# Substitutions in a minibinder against lumazine synthase

The binder covered a patch of 6,7-dimethyl-8-ribityllumazine synthase formed by two helical segments and their neighboring loops, where aromatic and aliphatic side chains lay among charged ones. All structures and binding outcomes described here were computed, and none was measured by experiment.

Target sequence: MMGKVFEGNLVGTGLKVGIVTARFNEFITSKLLGGAEDALKRHGVEENDIEVAWVPGAFEIPLIAKKMAESGKYDAVLTLGTVIRGSTPHFDYVCNEVAKGVGSLSLTTGIPVIFGVLTTDTIEQAIERAGTKAGNKGYETAVGAIEMANLCKGIS

Starting binder, 72 residues: DDDDDYDDDEEFYKELGEMFYNAAKNGFDYDDGYRFEFRLVMDSPKIKKKLIRALRKHGLEEYLKVFERLLR

Predicted starting complex, target first:
């Protein structure tokens, strides 16, 4: 009736994690990074097994995420950034390019590349997801990465 | 009942003010990103109010004078 059920646990021991972090909106993004690092450490990832690359803005995230994911060094790659709608129509292009660029990397590299970029209409909404009323997107991204890394290992 | 939202947010807004203050002392840079965030925060009445309240509660009101100079 039922075959094996694969589930990724949340034990980060022995995982190596790369993080690509966009500097634009640096305070909010630094809170995402802090949340991600906190989640990784709380779930057993060693500090020396967490590597962070800073890029100027969200548009540059996919290139460096690709380099990290293709390096063979990491069990998962996190992408963190903050894009807040201004008065310019370019907001949609940036969000779309980042989402498409990051979204394809797991399929082409075979490891989890987790989308942790806030894309919001206001700074209030971004703050809510960066460690205040609505949790921390960086923390959630890191927990998801641990789960997916372990799930990938369990299936192979 | 109000203590669960305001108390949790106070440390966040205190840290926000400290980062803006430190960036201001060393000079903002457009490539830094803090200058744009600062203007967005100060243009949001709701977020600005929370920032000011947190700074006052923690004895950091002098930061507000620095912020006002940056807006001129």
């Amino acid at each position: 009736m039922m075959g094996k059920v694969f589930e990724g646990n949340l034990v980060g021991t022995g995982l190596k994690v790369g993080i690509v972090t966009a500097r634009f909106n640096e305070f909010i993004t630094s809170k995402l990074l802090g949340g991600a690092e906190d989640a990784l450490k709380r779930h057993g990832v060693e500090e020396n097994d967490i590597e962070v690359a800073w890029v100027p803005g969200a548009f540059e995230i996919p290139l460096i995420a690709k380099k990290m994911a293709e390096s063979g060094k990491y069990d998962a790659v996190l992408t963190l950034g903050t894009v807040i709608r201004g008065s310019t129509p370019h907001f949609d292009y940036v969000c779309n390019e980042v989402a498409k660029g990051v979204g394809s990397l797991s399929l082409t590299t075979g490891i989890p590349v987790i989308f942790g970029v806030l894309t919001t209409d206001t700074i209030e909404q971004a703050i809510e997801r960066a460690g205040t009323k609505a949790g921390n997107k960086g923390y959630e991204t890191a927990v998801g990465a641990i789960e997916m890394a372990n799930l990938c290992k369990g299936i192979s | 009942d109000d203590d669960d939202d305001y108390d949790d947010d106070e440390e966040f807004y205190k840290e926000l003010g400290e980062m803006f203050y430190n960036a201001a002392k060393n000079g903002f840079d457009y490539d830094d990103g803090y200058r744009f965030e600062f203007r967005l925060v100060m243009d949001s009445p709701k977020i600005k109010k929370k920032l000011i309240r947190a700074l006052r509660k923690h004895g950091l009101e002098e930061y507000l004078k620095v912020f006002e100079r940056l807006l001129r």

The binder's first helix lay against target F27, K31, I127 and T132. Its second helix met target F24 through I28 and I123, while the following loop and third helix reached target E124 and I127. Each variant was made from, and compared with, the best design so far, called the incumbent.

## L40->I

L40->I, in the binder's second helix, was predicted to be deleterious. Leucine had rested against target I123, whereas the variant could not be placed reliably. Isoleucine is equally hydrophobic but branches nearer the backbone, so the loss suggested that shape mattered here.

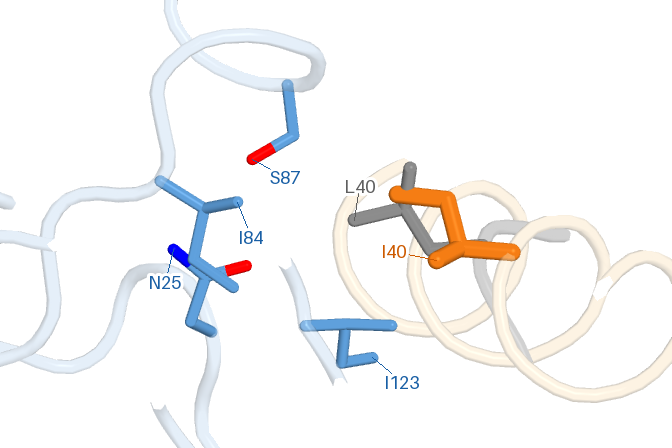
L40->I with target N25, I84, S87 and I123, showing the old side chain in gray, the new one in orange and target residues in blue. Throughout, dashed lines are the polar contacts of just the one model drawn; some don't hold up in repeat predictions, and the text doesn't count them.

## D5->E

D5->E was predicted to be neutral, and the starting design remained the incumbent. Neither residue made persistent contact with the target from this loop near the binder's N terminus. Lengthening an acidic side chain away from the interface presumably changed little.

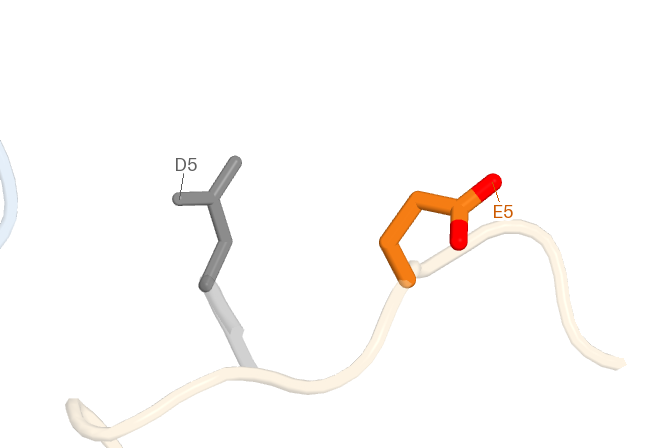
D5->E, with the old binder laid onto the new pose and no target residue near enough to draw.

## I47->R

I47->R, in the third helix, brought a large predicted loss. Isoleucine had lain against target E124 and I127; with arginine, no dependable binding geometry emerged. Although arginine could in principle pair with E124, a long, charged side chain was probably a poor replacement for compact nonpolar packing beside I127.

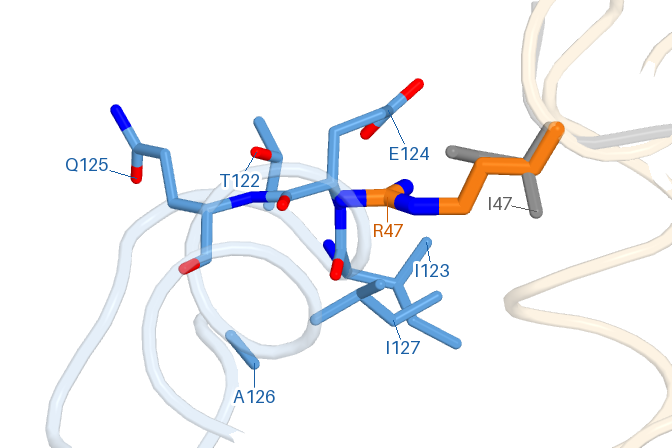
I47->R near target I123, E124 and I127, with the variant laid onto the earlier design's pose.

## S44->P

S44->P underperformed badly in silico. From the loop between the second and third helices, serine had formed a hydrogen bond to target E124, and the variant's placement was uncertain. Proline lacks both a hydroxyl and a backbone NH, and it restricts the backbone, so lost bonding and loop strain were both plausible causes.

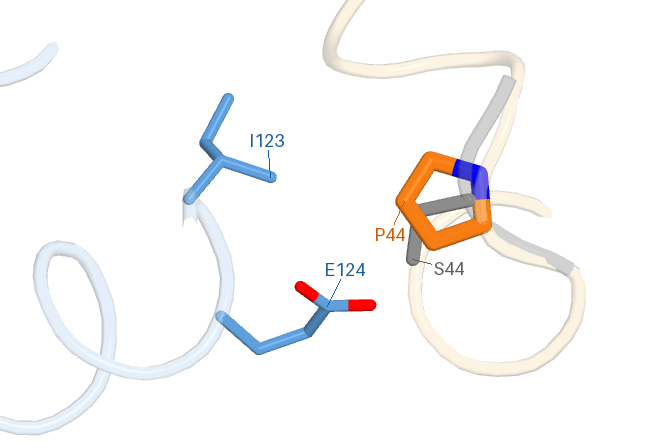
S44->P beside target I123 and E124.

## G33->D + F36->Y + L40->V

G33->D + F36->Y + L40->V was predicted to bind more weakly. In the incumbent, binder G33 had grazed target N25, F36 had leaned on F24, and L40 had met I123. The variant yielded no trustworthy complex. Valine shares the early branching of the isoleucine tried at position 40, but the added charge at 33 or hydroxyl at 36 could also have contributed.

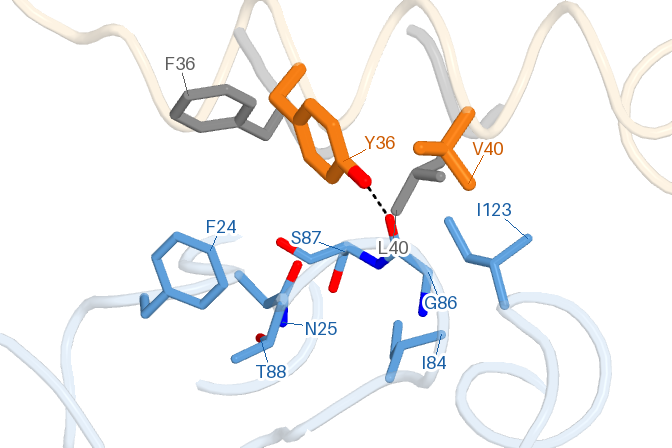
F36->Y and L40->V among target F24, N25, I84, S87 and I123.

## E15->D

E15->D, in the first helix, produced no clear predicted gain or loss and was not retained. Glutamate had both lain along target K31 and formed a salt bridge with it. The shorter aspartate gave up the packing but kept the bridge, suggesting that charge counted for more than length at this position.

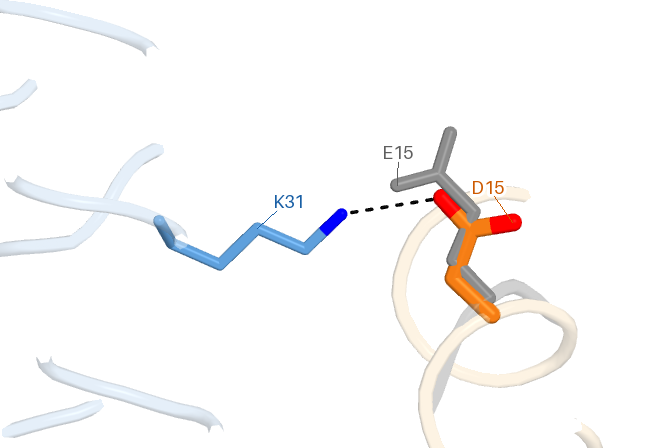
E15->D opposite target K31.

## E37->D

E37->D, in the second helix, was predicted to be deleterious. Glutamate had nestled against target N25, E26 and F27 and hydrogen-bonded to the backbone of E26, F27 and I28. The aspartate variant had no well-defined position on the target.

Those target residues begin a helix, where backbone NH groups lack their usual partners and can be capped by a carboxylate. Aspartate, one methylene shorter, probably could not reach them as well. The substitution tolerated beside a flexible lysine was thus costly beside a fixed backbone.

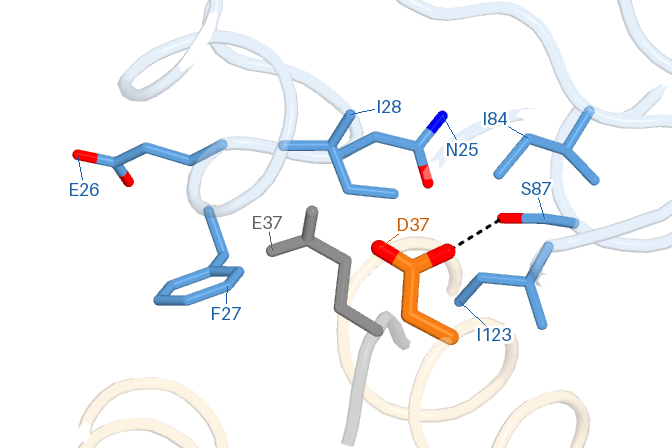
E37->D with target N25, E26, F27 and I28.

## S44->V

S44->V underperformed the incumbent in silico. Serine's hydrogen bond to target E124 could not be made by valine's nonpolar side chain, and the modelled binding mode became unreliable. Together with the proline result, this pointed to a need for a small hydrogen-bond donor in the loop.

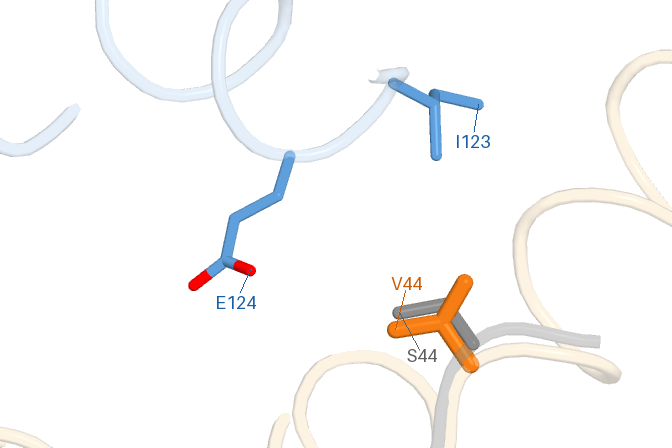
S44->V next to target I123 and E124.

## E37->R

E37->R was predicted to bind far more weakly. Glutamate's bonds to the backbone of target E26, F27 and I28 gave way to a complex that could not be modelled with assurance. Arginine donates hydrogen bonds and carries positive charge, which likely made it doubly unsuitable at the partially positive start of a helix.

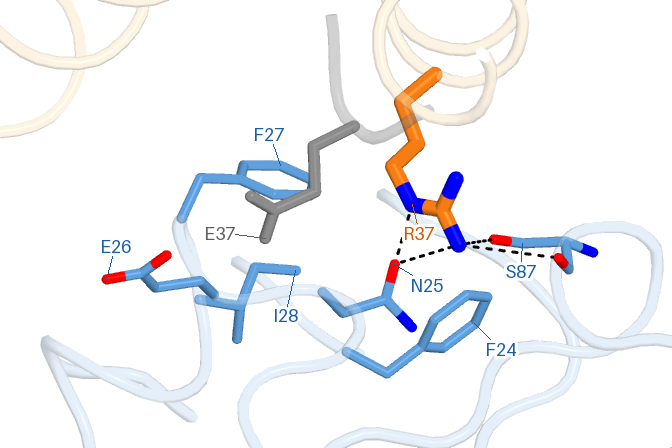
E37->R near target N25, E26, F27 and I28.

## G33->A

G33->A was predicted to be neutral. Glycine, in the loop before the second helix, had only brushed target N25, while alanine made contact with target F24. Binder M19 also gained a contact with target E26. These additions brought no evident advantage, and the starting design stayed in place.

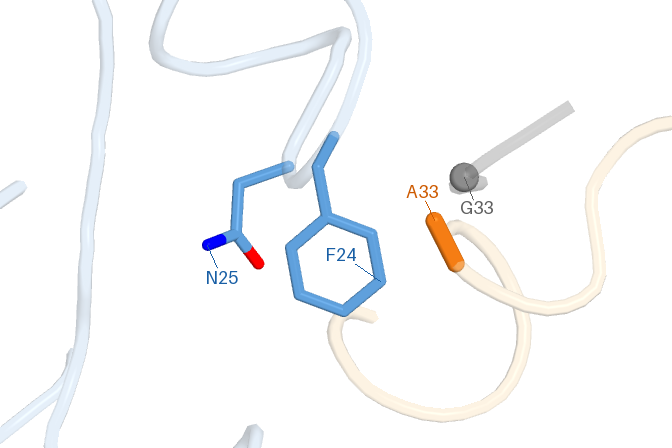
G33->A beside target F24 and N25.

## A23->K

A23->K, in the first helix, was predicted to be beneficial and became the incumbent. Neither alanine nor lysine held a consistent contact with the target at this stage, so the contacts did not explain the gain. Longer-range attraction to the acidic target E26 was one possibility.

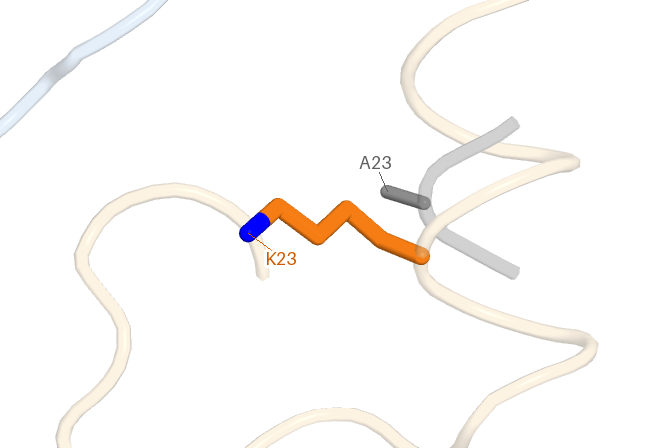
A23->K, with no target residue close enough to be drawn.

## F36->L + S44->M + I47->V

F36->L + S44->M + I47->V caused a large predicted loss relative to the new incumbent. Binder F36 had touched target F24, S44 had bonded to and lain against E124, and I47 had met E124 and I127. No convincing arrangement was found for the variant. Shrinking two hydrophobic side chains while removing the serine hydroxyl may have weakened several sites at once, but their shares could not be separated.

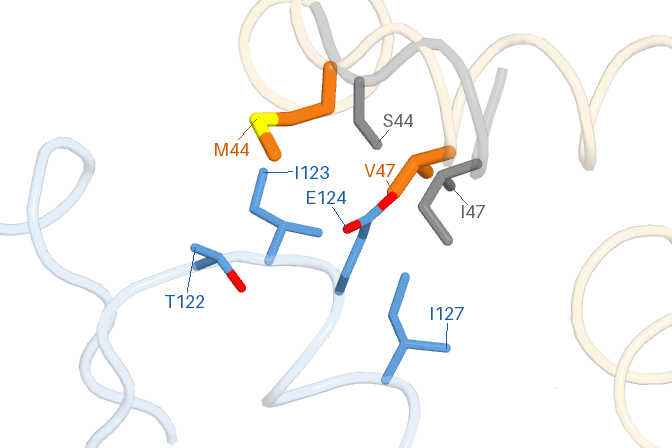
I47->V and S44->M with target I123, E124 and I127.

## F12->D + G33->L + K50->Q

F12->D + G33->L + K50->Q was predicted to be strongly deleterious. Binder F12 had fitted among target F27, K31, I127 and T132, G33 had skimmed F24 and N25, and K50 had sat near the like-charged K133. The variant's docking was unresolved. Placing a carboxylate in the ring's largely nonpolar site was a likely cause, though not an isolated one, and any relief of repulsion at position 50 went unseen.

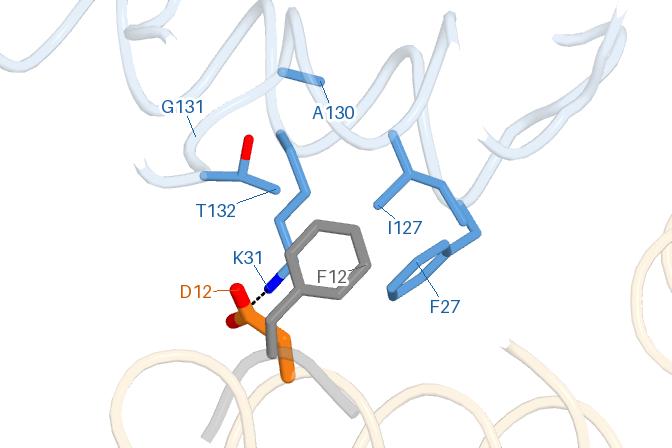
F12->D among target F27, K31, I127 and T132.

## M19->F

M19->F, in the first helix, outperformed the incumbent by a wide margin in silico and was carried forward with K23. Methionine had contacted target F27, whereas phenylalanine lay against both E26 and F27. Binder F36 also gained contact with target G86. A broad, rigid ring probably covered the target's aromatic side chain and the adjacent glutamate's methylenes better than flexible methionine had.

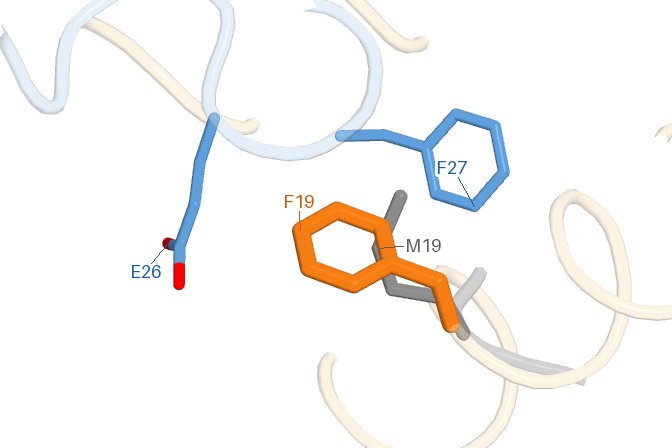
M19->F against target E26 and F27.

## D32->Y + F36->D + E37->F

D32->Y + F36->D + E37->F was predicted to bind more weakly and was discarded. Binder D32 had scarcely reached target F24, while tyrosine contacted R23, F24 and P56. Position 36 exchanged target F24 and G86 for S87. Binder F37 met target F27, I28, I84 and I123 but lacked glutamate's backbone hydrogen bonds. The new packing apparently failed to repay what was lost, although no single substitution could be blamed.

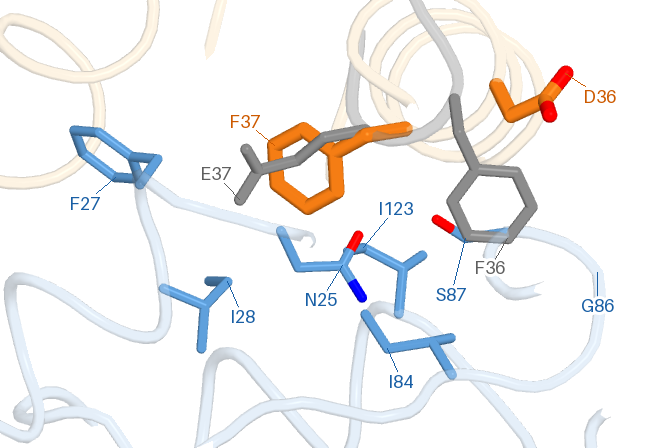
E37->F and F36->D with target F27, I28, I84, S87 and I123.

## L16->M + D32->Y + Y34->Q

L16->M + D32->Y + Y34->Q gave a predicted gain, and all three substitutions entered the incumbent. Binder M16 preserved leucine's contact with target F27, and Y32, like the aspartate before it, only grazed F24. At position 34 in the second helix, tyrosine's marginal contact with target E26 became a hydrogen bond from glutamine. Elsewhere, binder K46 lost its salt bridge with target E128.

Glutamine's amide is a suitable donor for a carboxylate, making the new bond an appealing explanation. Without separate variants, however, the credit belonged to the combination.

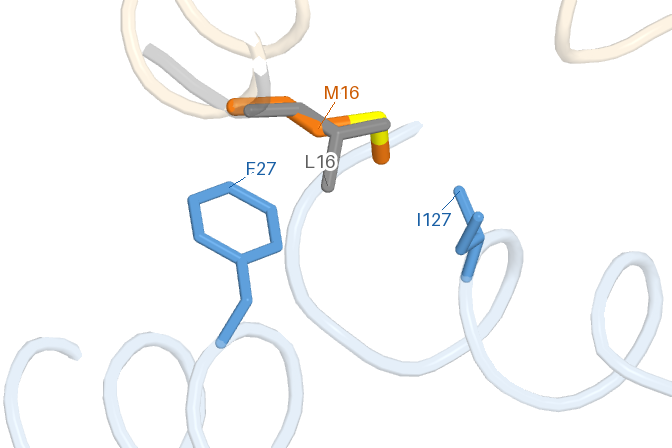
L16->M near target F27 and I127.

## E37->F

E37->F on its own was predicted to be strongly deleterious. The ring lay against target F27, I28 and I123, and binder Y13 and V41 gained contacts with target I127 and I123, respectively. However, the hydrogen bonds to the backbone of target E26, F27 and I28 disappeared. This isolated substitution suggested that extra hydrophobic contact could not compensate for leaving the helix uncapped.

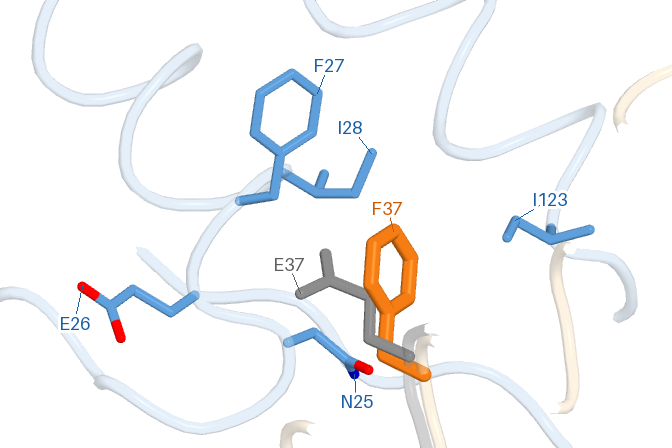
E37->F with target E26, F27, I28 and I123.

## Y13->F + E37->F + S44->H

Y13->F + E37->F + S44->H underperformed in silico and was set aside. Binder F13 settled against target I127, which tyrosine had only brushed. F37 again replaced the backbone bonds with packing against target F27, I28 and I123. H44 traded serine's bond to target E124 for contact with I123, which binder V41 also reached. The predicted loss was milder than with E37->F alone, but which accompanying substitution softened it remained unknown.

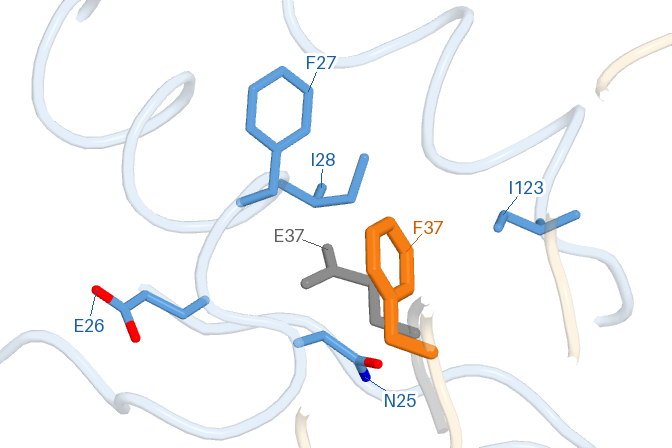
E37->F, in the combined variant, near target F27, I28 and I123.

## The best design

The best design carried L16->M + M19->F + A23->K + D32->Y + Y34->Q. It was predicted to bind far more tightly than the starting design, and its interface was modelled with confidence. In this complex, binder K23 formed a salt bridge with target E26, a contact not seen when the lysine was introduced.

Final sequence: DDDDDYDDDEEFYKEMGEFFYNKAKNGFDYDYGQRFEFRLVMDSPKIKKKLIRALRKHGLEEYLKVFERLLR

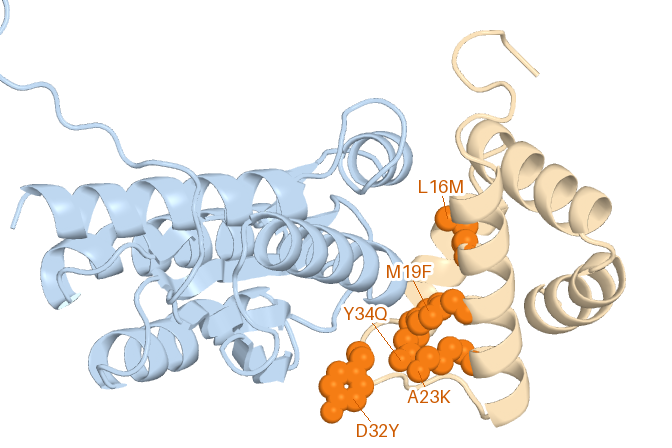
The whole final complex, with the target in pale blue, the binder in pale orange and side chains that differ from the start as orange spheres.

## What the target wants from a binder

The predictions favored glutamate at binder position 37, where it could cap the backbone of target E26, F27 and I28. Shortening it, reversing its charge and replacing it with an aromatic ring were all unfavorable. They also favored a nonpolar cover over target F27, supplied by binder F12, M16 and F19. The evidence was clearest for the ring at 19, since positions 12 and 16 changed only in combinations.

Around target I123, E124 and I127, the predictions preferred leucine at 40, a small hydrogen-bonding serine at 44 and isoleucine at 47. Substitutions to avoid were isoleucine at 40, proline or valine at 44, and arginine at 47.

At the polar edges, either acidic residue at 15 suited target K31, while binder K23 and Q34 offered target E26 a positive charge and a hydrogen-bond donor. Overall, the predictions favored adding well-fitted nonpolar surface around target F27 while preserving the hydrogen bonds made by binder E37 and S44.